Designing a minibinder against an OmpR/PhoB-type domain

A valine sits on a helix of this target, an oily side chain among lysines, histidines and other polar neighbors. It marks the site addressed by a 69-residue minibinder on an OmpR/PhoB-type domain-containing protein from Oceanispirochaeta. No binder was made or assayed; all structures and binding effects are computed.

Target sequence: MSMYRSVQFIDAPPLIQLELKERYPDWYKKCLFRNNDNLELTFTDLTLLPASVLFKNVKAFKHKIIIPFGPAEFLEQSFFAGASDYLKDPWNCQELIIRTQPFLENMRLSFGSDCIDCSHGSLRINNKLISITCSQYRLLNILMKNLNSFVNYQILANHTGTKSDRADKSIHVHIHNLKKILKEELPELYGIQLKIVNSSSKGYSLIFTCG

Starting binder: MITLSELFKEVKEAFLEELDHGSPEDGDEEEYYKKAFKTAFKKVTKKHGLNVNDEEEIKAYFELFMHRF

Structure prediction before any mutation:
């Protein structure tokens, strides 16, 4: 888990993949490169894929942040299929990085004057850097990515590094420690509008209620 | 001689085993974990001939254990 892959890149053009490796190694390290004949759901911040692959698999990418790439005539259909942006032919690595950057930096939640930014291995609450463990970071990041939705125990367990026979108990302790941090740093928000909620069958969810 | 890190590794295993035997009441999670730690910590320290019976000292070890968990 020290090499969290925030991008799933399906059918990456070979020259783009080579240029990413050579000129943009930090971005390249974020990528899990896949081809379309072995599509598996992965837990990533962003999915890049040919528009044609999206159109054949719309259900598989529901609730994912997706940026398809392809010819200009597929732009409108891609947005109807749920795309957040589109890489129109011809495109290059610079355009790829520019258009993807907002979604790779979108691990920030704002609640009026309060802000939680859990991005790139660091936690900032209201711009204050908060010391947390790697397990706490990974769990909070995943819960924030799935705000108001449950994250199942199997996904959470992959982030704890605990022996599998007690992974659920370890997750509970890590979440308890996260709750303490959130209560301390956001005393007027946590426990009122923002809560981490447990379901024995569904896992944990970070829940925000507006009213 | 056992290091703190080695001790806490053993305590963590015993602690997680203690959690298998119960569940927290609403609003009492901290006390539930503190109780489980105290049981596991006394069991492991006794095994190594390290008797820690002072409640404030045990509390300090609990805080450190949870911080490092």
């Amino acid at each position: 888990m020290s090499m969290y892959r925030s991008v799933q890149f399906i059918d990456a053009p070979p020259l783009i993949q080579l240029e990413l490796k050579e000129r943009y190694p930090d971005w390249y390290k974020k990528c899990l490169f896949r081809n379309n004949d072995n599509l598996e759901l992965t837990f990533t911040d962003l999915t890049l894929l040919p528009a044609s692959v999206l159109f054949k698999n719309v259900k598989a990418f529901k609730h994912k942040i997706i940026i398809p790439f392809g010819p200009a005539e597929f732009l409108e259909q891609s947005f109807f299929a749920g795309a957040s942006d589109y890489l129109k032919d011809p495109w290059n690595c610079q355009e790829l990085i520019i258009r993807t950057q907002p979604f790779l930096e979108n691990m920030r939640l704002s609640f009026g004057s309060d802000c939680i930014d859990c991005s790139h291995g660091s936690l900032r609450i209201n711009n204050k850097l908060i010391s947390i463990t790697c397990s706490q970071y990974r769990l909070l990041n995943i819960l924030m990515k799935n705000l108001n939705s449950f994250v199942n125990y199997q996904i959470l367990a992959n982030h704890t590094g605990t022996k599998s026979d007690r992974a659920d108990k370890s997750i509970h302790v890590h979440i308890h420690n996260l709750k303490k941090i959130l209560k301390e740093e956001l005393p007027e928000l946590y426990g009122i509008q923002l809560k981490i909620v447990n379901s024995s069958s569904k896992g944990y969810s970070l829940i925000f209620t507006c009213g | 001689m056992i290091t703190l890190s080695e001790l806490f590794k053993e305590v963590k295993e015993a602690f997680l085993e203690e959690l298998d035997h119960g569940s927290p009441e609403d609003g009492d999670e901290e006390e539930y974990y503190k109780k489980a730690f105290k049981t596991a910590f006394k069991k492991v320290t006794k095994k190594h001939g390290l008797n820690v019976n002072d409640e404030e000292e045990i509390k300090a070890y609990f805080e450190l254990f949870m911080h490092r968990f």

That valine is the target's Val173, and in the starting model the binder's Phe15, Tyr33, Met66 and Phe69 gathered around it. Binder acids paired with the target's Arg166, Lys179 and Lys180. Throughout, residues numbered above 69 belong to the target and the rest to the binder. Each candidate was built on, and compared with, the baseline, meaning the best design up to that point.

The first candidate combined Gly27Phe, Asp28Gln and Glu29Ser. Neither Gly27 nor Asp28, in the binder's second helix, had held a steady target contact, while Glu29 in the adjoining loop formed a salt bridge with Lys179. Modeling suggested that the binder gained affinity, and this became the baseline. Phe27 lay against Lys169 and His172, Gln28 hydrogen-bonded to Lys179, and Ser29 only grazed His176. Two idle positions now took part, which probably outweighed the lost salt bridge, though this candidate alone could not apportion the credit.

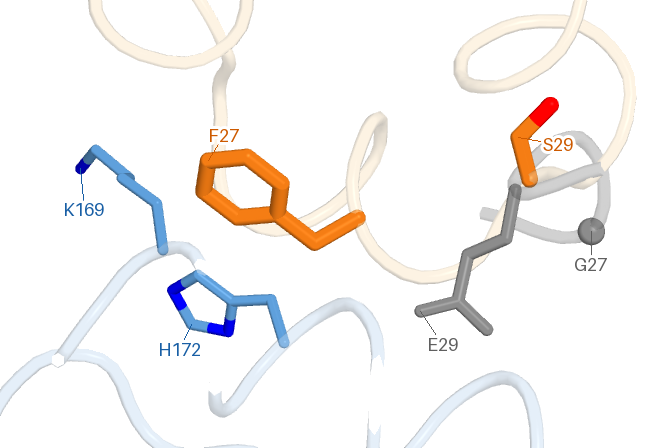
Gly27Phe and Glu29Ser near Lys169 and His172, with the old binder overlaid on the new pose, old side chains in gray, new ones in orange and target residues in blue. Each close-up shows one of several predicted models, with close polar atoms joined by dashes; some don't hold up in repeat predictions, and the text doesn't count them.

Leu19Met changed a first-helix residue that rested on Lys169. The variant was predicted to perform better than the baseline, and the edit was kept. Met19 held on to Lys169 and also reached Val173, while Gln28 picked up Asn198 and a hydrogen bond to Tyr204. The longer, flexible side chain seemed able to cover nonpolar surface beyond the reach of branched leucine.

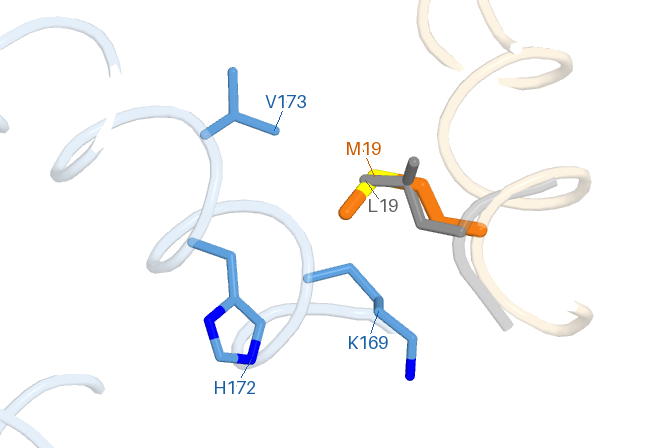
Leu19Met beside Lys169, His172 and Val173.

Phe27Gln put an amide in place of the ring lying against Lys169 and His172. In the model, it appeared to compromise binding. Gln27 touched only Lys169; despite some gains elsewhere, Met19 lost Val173 and Gln28 lost both hydrogen bonds. A flexible polar chain was probably a poor substitute for a broad, flat ring.

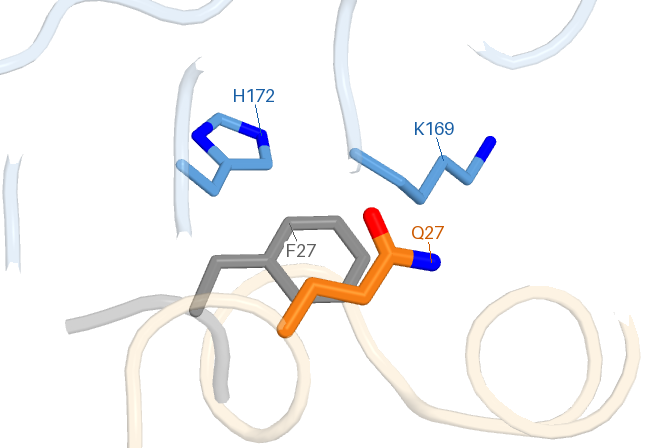
Phe27Gln beside Lys169 and His172.

Phe27Thr placed a small, branched residue at the same Lys169 and His172 contact. With this edit, binding was expected to weaken greatly. Thr27 barely reached His172, and Gln28 lost its bond to Tyr204. Threonine was presumably too short to cover the two target side chains.

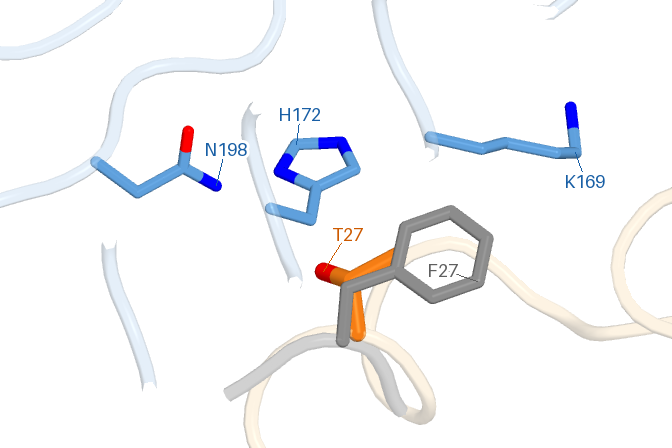
Phe27Thr with Lys169, His172 and Asn198.

Phe15Trp, Leu16Thr and Phe27Met came together. In the first helix, Phe15 had touched Val173 and Leu16 had lain along Arg166 and Lys169; Phe27 still covered Lys169 and His172. This binder was a far weaker predicted hit than the baseline. It could not be placed reliably on the target, so there were no contacts to interpret and no single edit to blame.

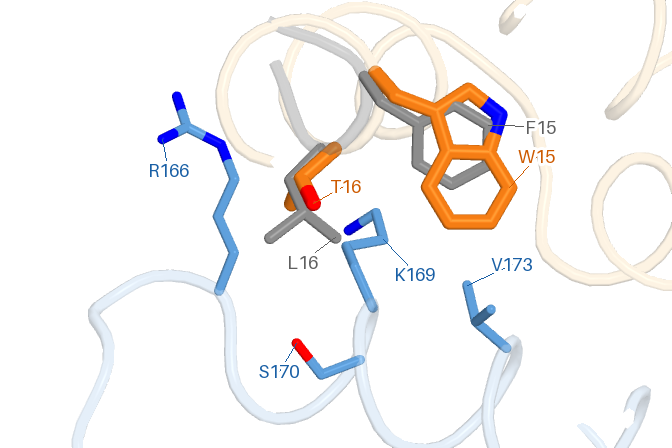
Leu16Thr and Phe15Trp near Arg166, Lys169, Ser170 and Val173, with the variant overlaid on the baseline pose.

Met66Asn altered a fourth-helix residue whose side chain met Val173 and whose backbone hydrogen-bonded to Asn177. The computed verdict was a loss. Asn66 still touched Asn177, but both original interactions were gone. A short polar side chain likely could not supply the nonpolar reach that the valine called for.

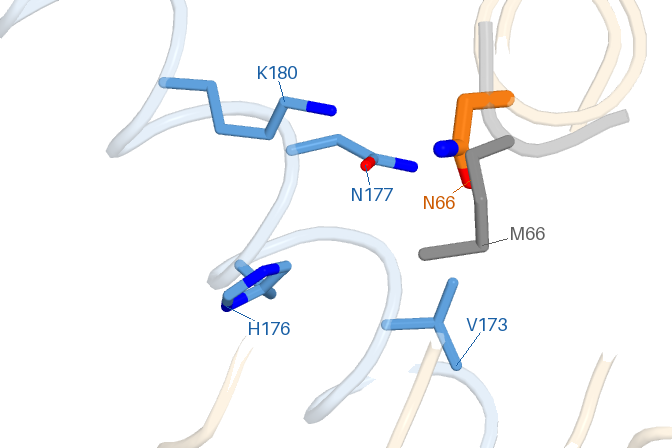
Met66Asn with Val173, His176, Asn177 and Lys180.

Phe27Lys exchanged the ring over Lys169 and His172 for a long, charged chain. Modeling suggested that the binder lost a great deal of affinity. Lys27 kept only His172, and the acids of the first helix rearranged their salt bridges. Besides lacking a ring, lysine brought positive charge close to Lys169, which may have added to the cost.

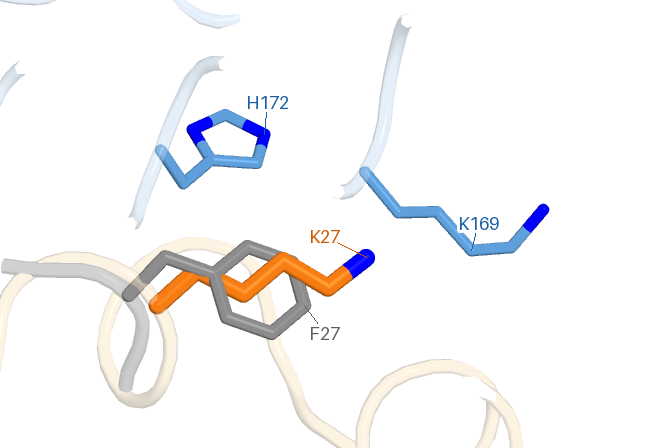
Phe27Lys beside Lys169 and His172.

The next candidate carried Phe27Tyr, Ser29Ala and Glu30Asp. Phe27 had covered Lys169 and His172, Ser29 had brushed His176, and Glu30, in the third helix, had a hydrogen bond to His176 and a salt bridge to Lys180. The variant was predicted to perform on par with the baseline, which stayed in place. Asp30 preserved both interactions, suggesting that either acid could serve, and Ala29 remained marginal. Tyr27 made no steady contact, yet Glu13 engaged Arg166 and the Leu16 backbone bonded to Lys169. Those gains may have compensated, but the contacts did not fully explain why tyrosine was tolerated.

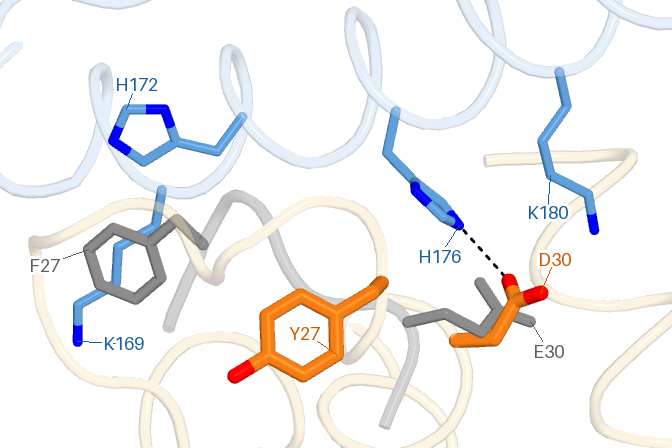
Glu30Asp and Phe27Tyr with Lys169, His172, His176 and Lys180.

Glu30Phe replaced the acid that engaged His176 and Lys180 with an aromatic ring. It appeared to compromise predicted binding. The binder adopted a different pose, with Phe30 against the target's Glu76 and Phe80, outside the original site. The carboxylate, suited to a lysine and histidine pair, had plausibly helped fix the binder's position.

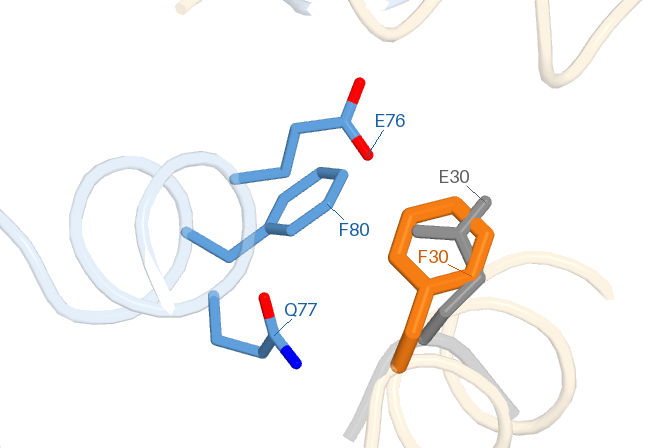
Glu30Phe near Glu76, Gln77 and Phe80, with the old binder overlaid on the new pose.

Asp20Lys, Gln28Thr and Phe69Met touched three separate regions. Asp20 had formed a salt bridge with Arg166, Gln28 had met Lys179, Asn198 and Tyr204, and the terminal Phe69 had covered Ser170, Val173 and His174. With these edits, binding was expected to weaken sharply. No trustworthy pose emerged. Reversing a charge beside an arginine, shortening a hydrogen-bonding chain and removing a ring could each have contributed.

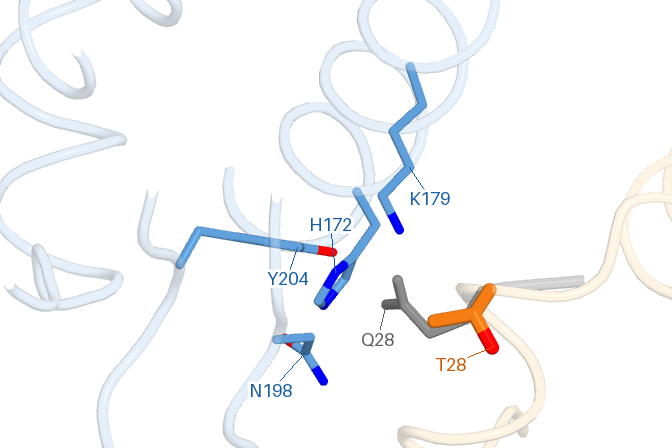
Gln28Thr near His172, Lys179, Asn198 and Tyr204, with the variant overlaid on the baseline pose.

Leu16Gln, Pro24Asp and Met66Asn followed. Leu16 had rested on Arg166 and Lys169, Pro24 in the second helix had skimmed Ser200, and Met66 had met Val173 and Asn177. The result was a much weaker predicted hit, and the model settled on no dependable arrangement. Met66Asn had been unfavorable alone, and making two more nonpolar positions polar may have compounded the damage.

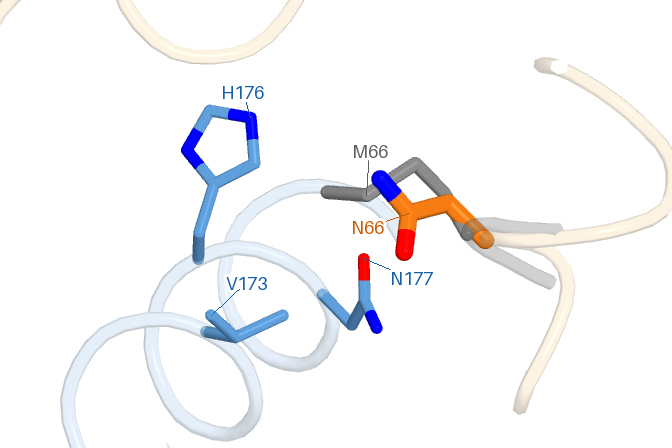
Met66Asn near Val173, His176 and Asn177, with the variant overlaid on the baseline pose.

Tyr33Phe removed the hydroxyl from a third-helix ring that sat against Val173 and His176. The computed verdict was a gain, and this became the baseline. Phe33 kept the same partners. Nearby, Pro24 gained Tyr153, Gln28 nestled against Tyr204, and Glu30 traded its hydrogen bond to His176 for a packing contact. The hydroxyl may have been awkward to bury here, its removal allowing a slightly closer fit.

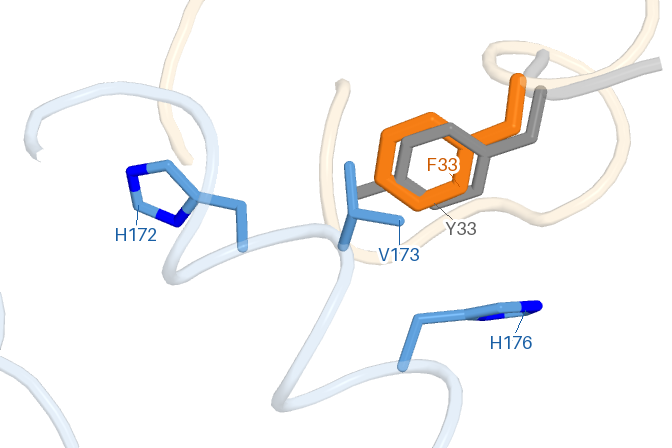
Tyr33Phe with His172, Val173 and His176.

Met19Ala, Phe27Gly and Phe33Tyr altered three residues that between them covered Lys169, His172, Val173 and His176. Modeling suggested that the binder lost much of its affinity, and its placement became uncertain. Two side chains had been cut back and the hydroxyl restored, so too little nonpolar cover probably remained, although the individual costs could not be separated.

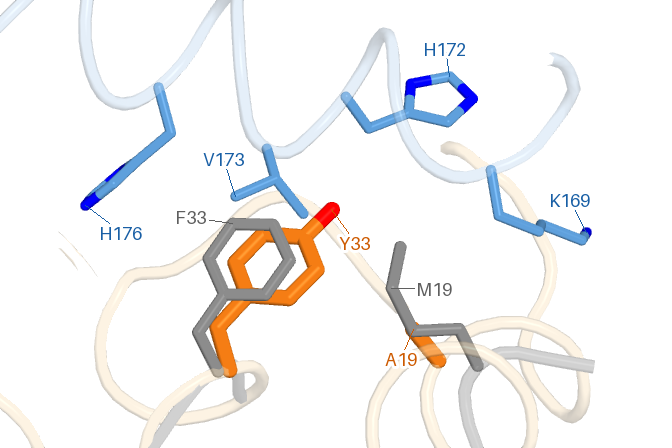
Phe33Tyr and Met19Ala near Lys169, His172, Val173 and His176, with the variant overlaid on the baseline pose.

Leu16Ala shortened the side chain lying along Arg166 and Lys169. The variant was predicted to perform far worse than the baseline. Ala16 touched only Arg166; Phe27 also lost Lys169, Pro24 lost Tyr153, and Gln28 lost its bond to Tyr204. Arginine and lysine have long hydrocarbon stems, and leucine likely both covered them and steadied the neighboring contacts.

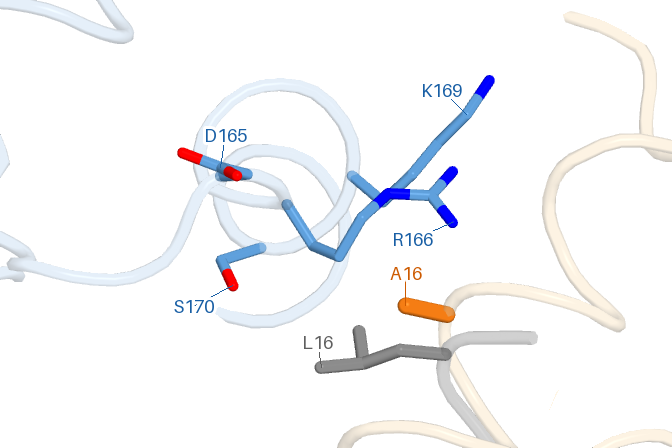
Leu16Ala with Asp165, Arg166, Lys169 and Ser170.

Asp20Ile, Phe27Leu and Met66Leu were introduced together. Asp20 had paired with Arg166, Phe27 had covered Lys169 and His172, and Met66 now met Val173, His176 and Asn177. The combination appeared to compromise modeled binding severely. Ile20 made only glancing contacts, Leu27 missed Lys169, Leu66 missed Val173, and Glu30 lost its salt bridge to Lys180. No one edit could be singled out, but hydrophobicity alone seemed not to replace charge, shape and reach.

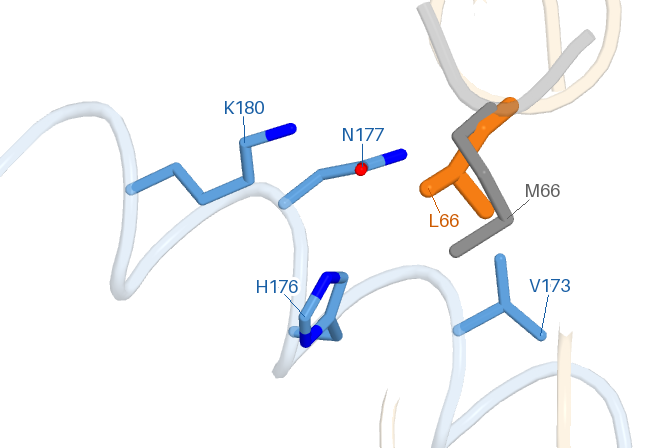
Met66Leu with Val173, His176, Asn177 and Lys180.

Phe27Gly, Gln28Asp and Phe33Tyr restored three starting residues. Phe27 had met Lys169 and His172, Gln28 had met Lys179, Asn198 and Tyr204, and Phe33 had met Val173 and His176. With all three reverted, binding was expected to fall steeply. Positions 27 and 28 lost all steady contact, and Pro24 left Tyr153 and Ser200. Tyr33 gained a hydrogen bond to the His172 backbone, apparently too little to offset the disengagement of the second helix.

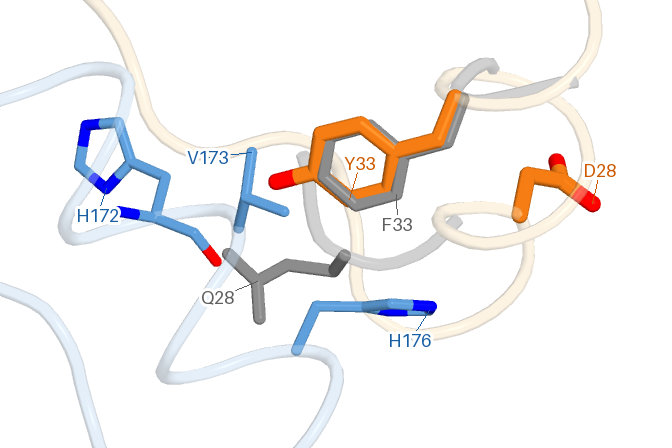
Phe33Tyr and Gln28Asp with His172, Val173 and His176, the old binder overlaid on the new pose.

Phe27Gly on its own removed the side chain over Lys169 and His172. This binder was a far weaker predicted hit than the baseline. Gly27 held no steady contact, Pro24 again left Tyr153 and Ser200, and Asp20 lost its salt bridge. This isolated the value of Phe27, which probably helped seat the second helix as well as making contacts of its own. Glycine's flexibility may also have loosened that helix.

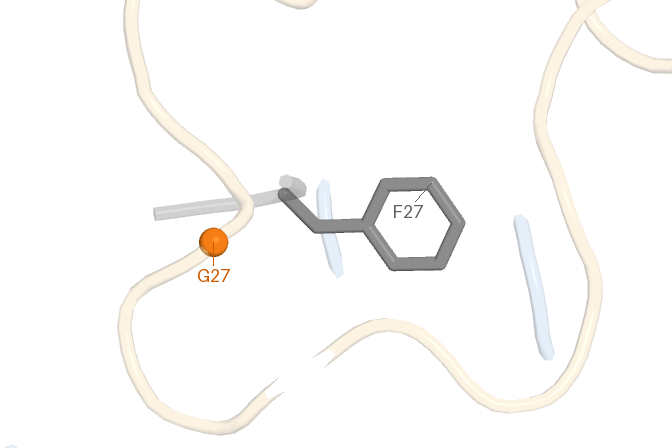
Phe27Gly, with the old binder overlaid on the new pose and no target residue close enough to draw.

Phe69Val shrank the terminal residue that spanned Ser170, Val173 and His174. The computed verdict was a loss. Val69 retained only Val173, and new contacts from Leu16 to Ser170 and Met19 to His172 did not make up the difference. The ring's breadth was likely needed to cover all three target residues.

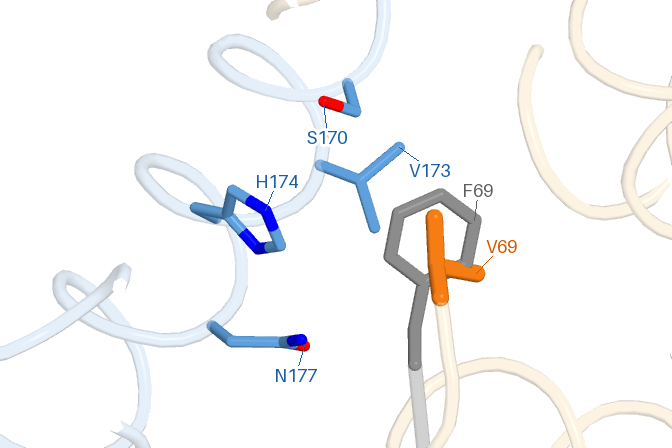
Phe69Val with Ser170, Val173, His174 and Asn177.

The best design overall was the Tyr33Phe baseline, which also carried Leu19Met, Gly27Phe, Asp28Gln and Glu29Ser. It was predicted to bind far better than the starting binder, with a confidently modeled interface.

Final binder: MITLSELFKEVKEAFLEEMDHGSPEDFQSEEYFKKAFKTAFKKVTKKHGLNVNDEEEIKAYFELFMHRF

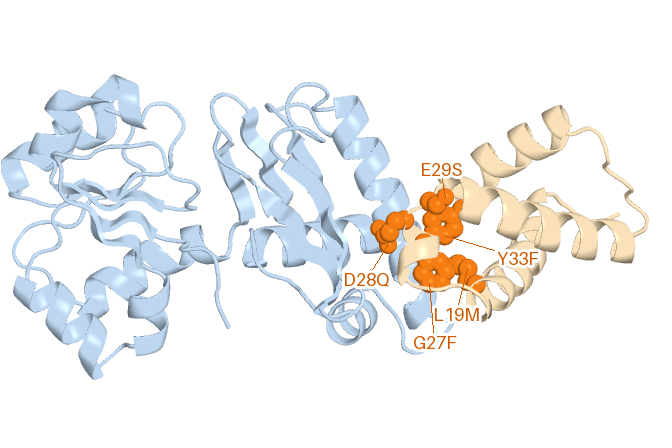
The final complex, with the target in pale blue, the binder in pale orange and the side chains that differ from the start as orange spheres.

For this target, the predictions favored a nonpolar enclosure of Val173, supplied by the binder's Phe15, Met19, Phe33, Met66 and Phe69. That meant methionine's reach at 19 and 66, a ring without a hydroxyl at 33 and a broad ring at 69; Phe15 was never edited alone. They also favored leucine at 16 along the stems of Arg166 and Lys169, and an aromatic residue at 27, with phenylalanine the best supported, covering Lys169 and His172.

Around the rim, the models favored an acid at 30 facing His176 and Lys180, the latter also paired with the binder's Glu63. Asp20 opposite Arg166 and Gln28 bonding to Lys179 and Tyr204 look worth keeping, although both were changed only alongside other edits. The predictions argued against small, nonaromatic polar or positively charged residues at 27, trimming 16 or 69, a short polar residue at 66, and trading the acid at 30 for a hydrophobic ring.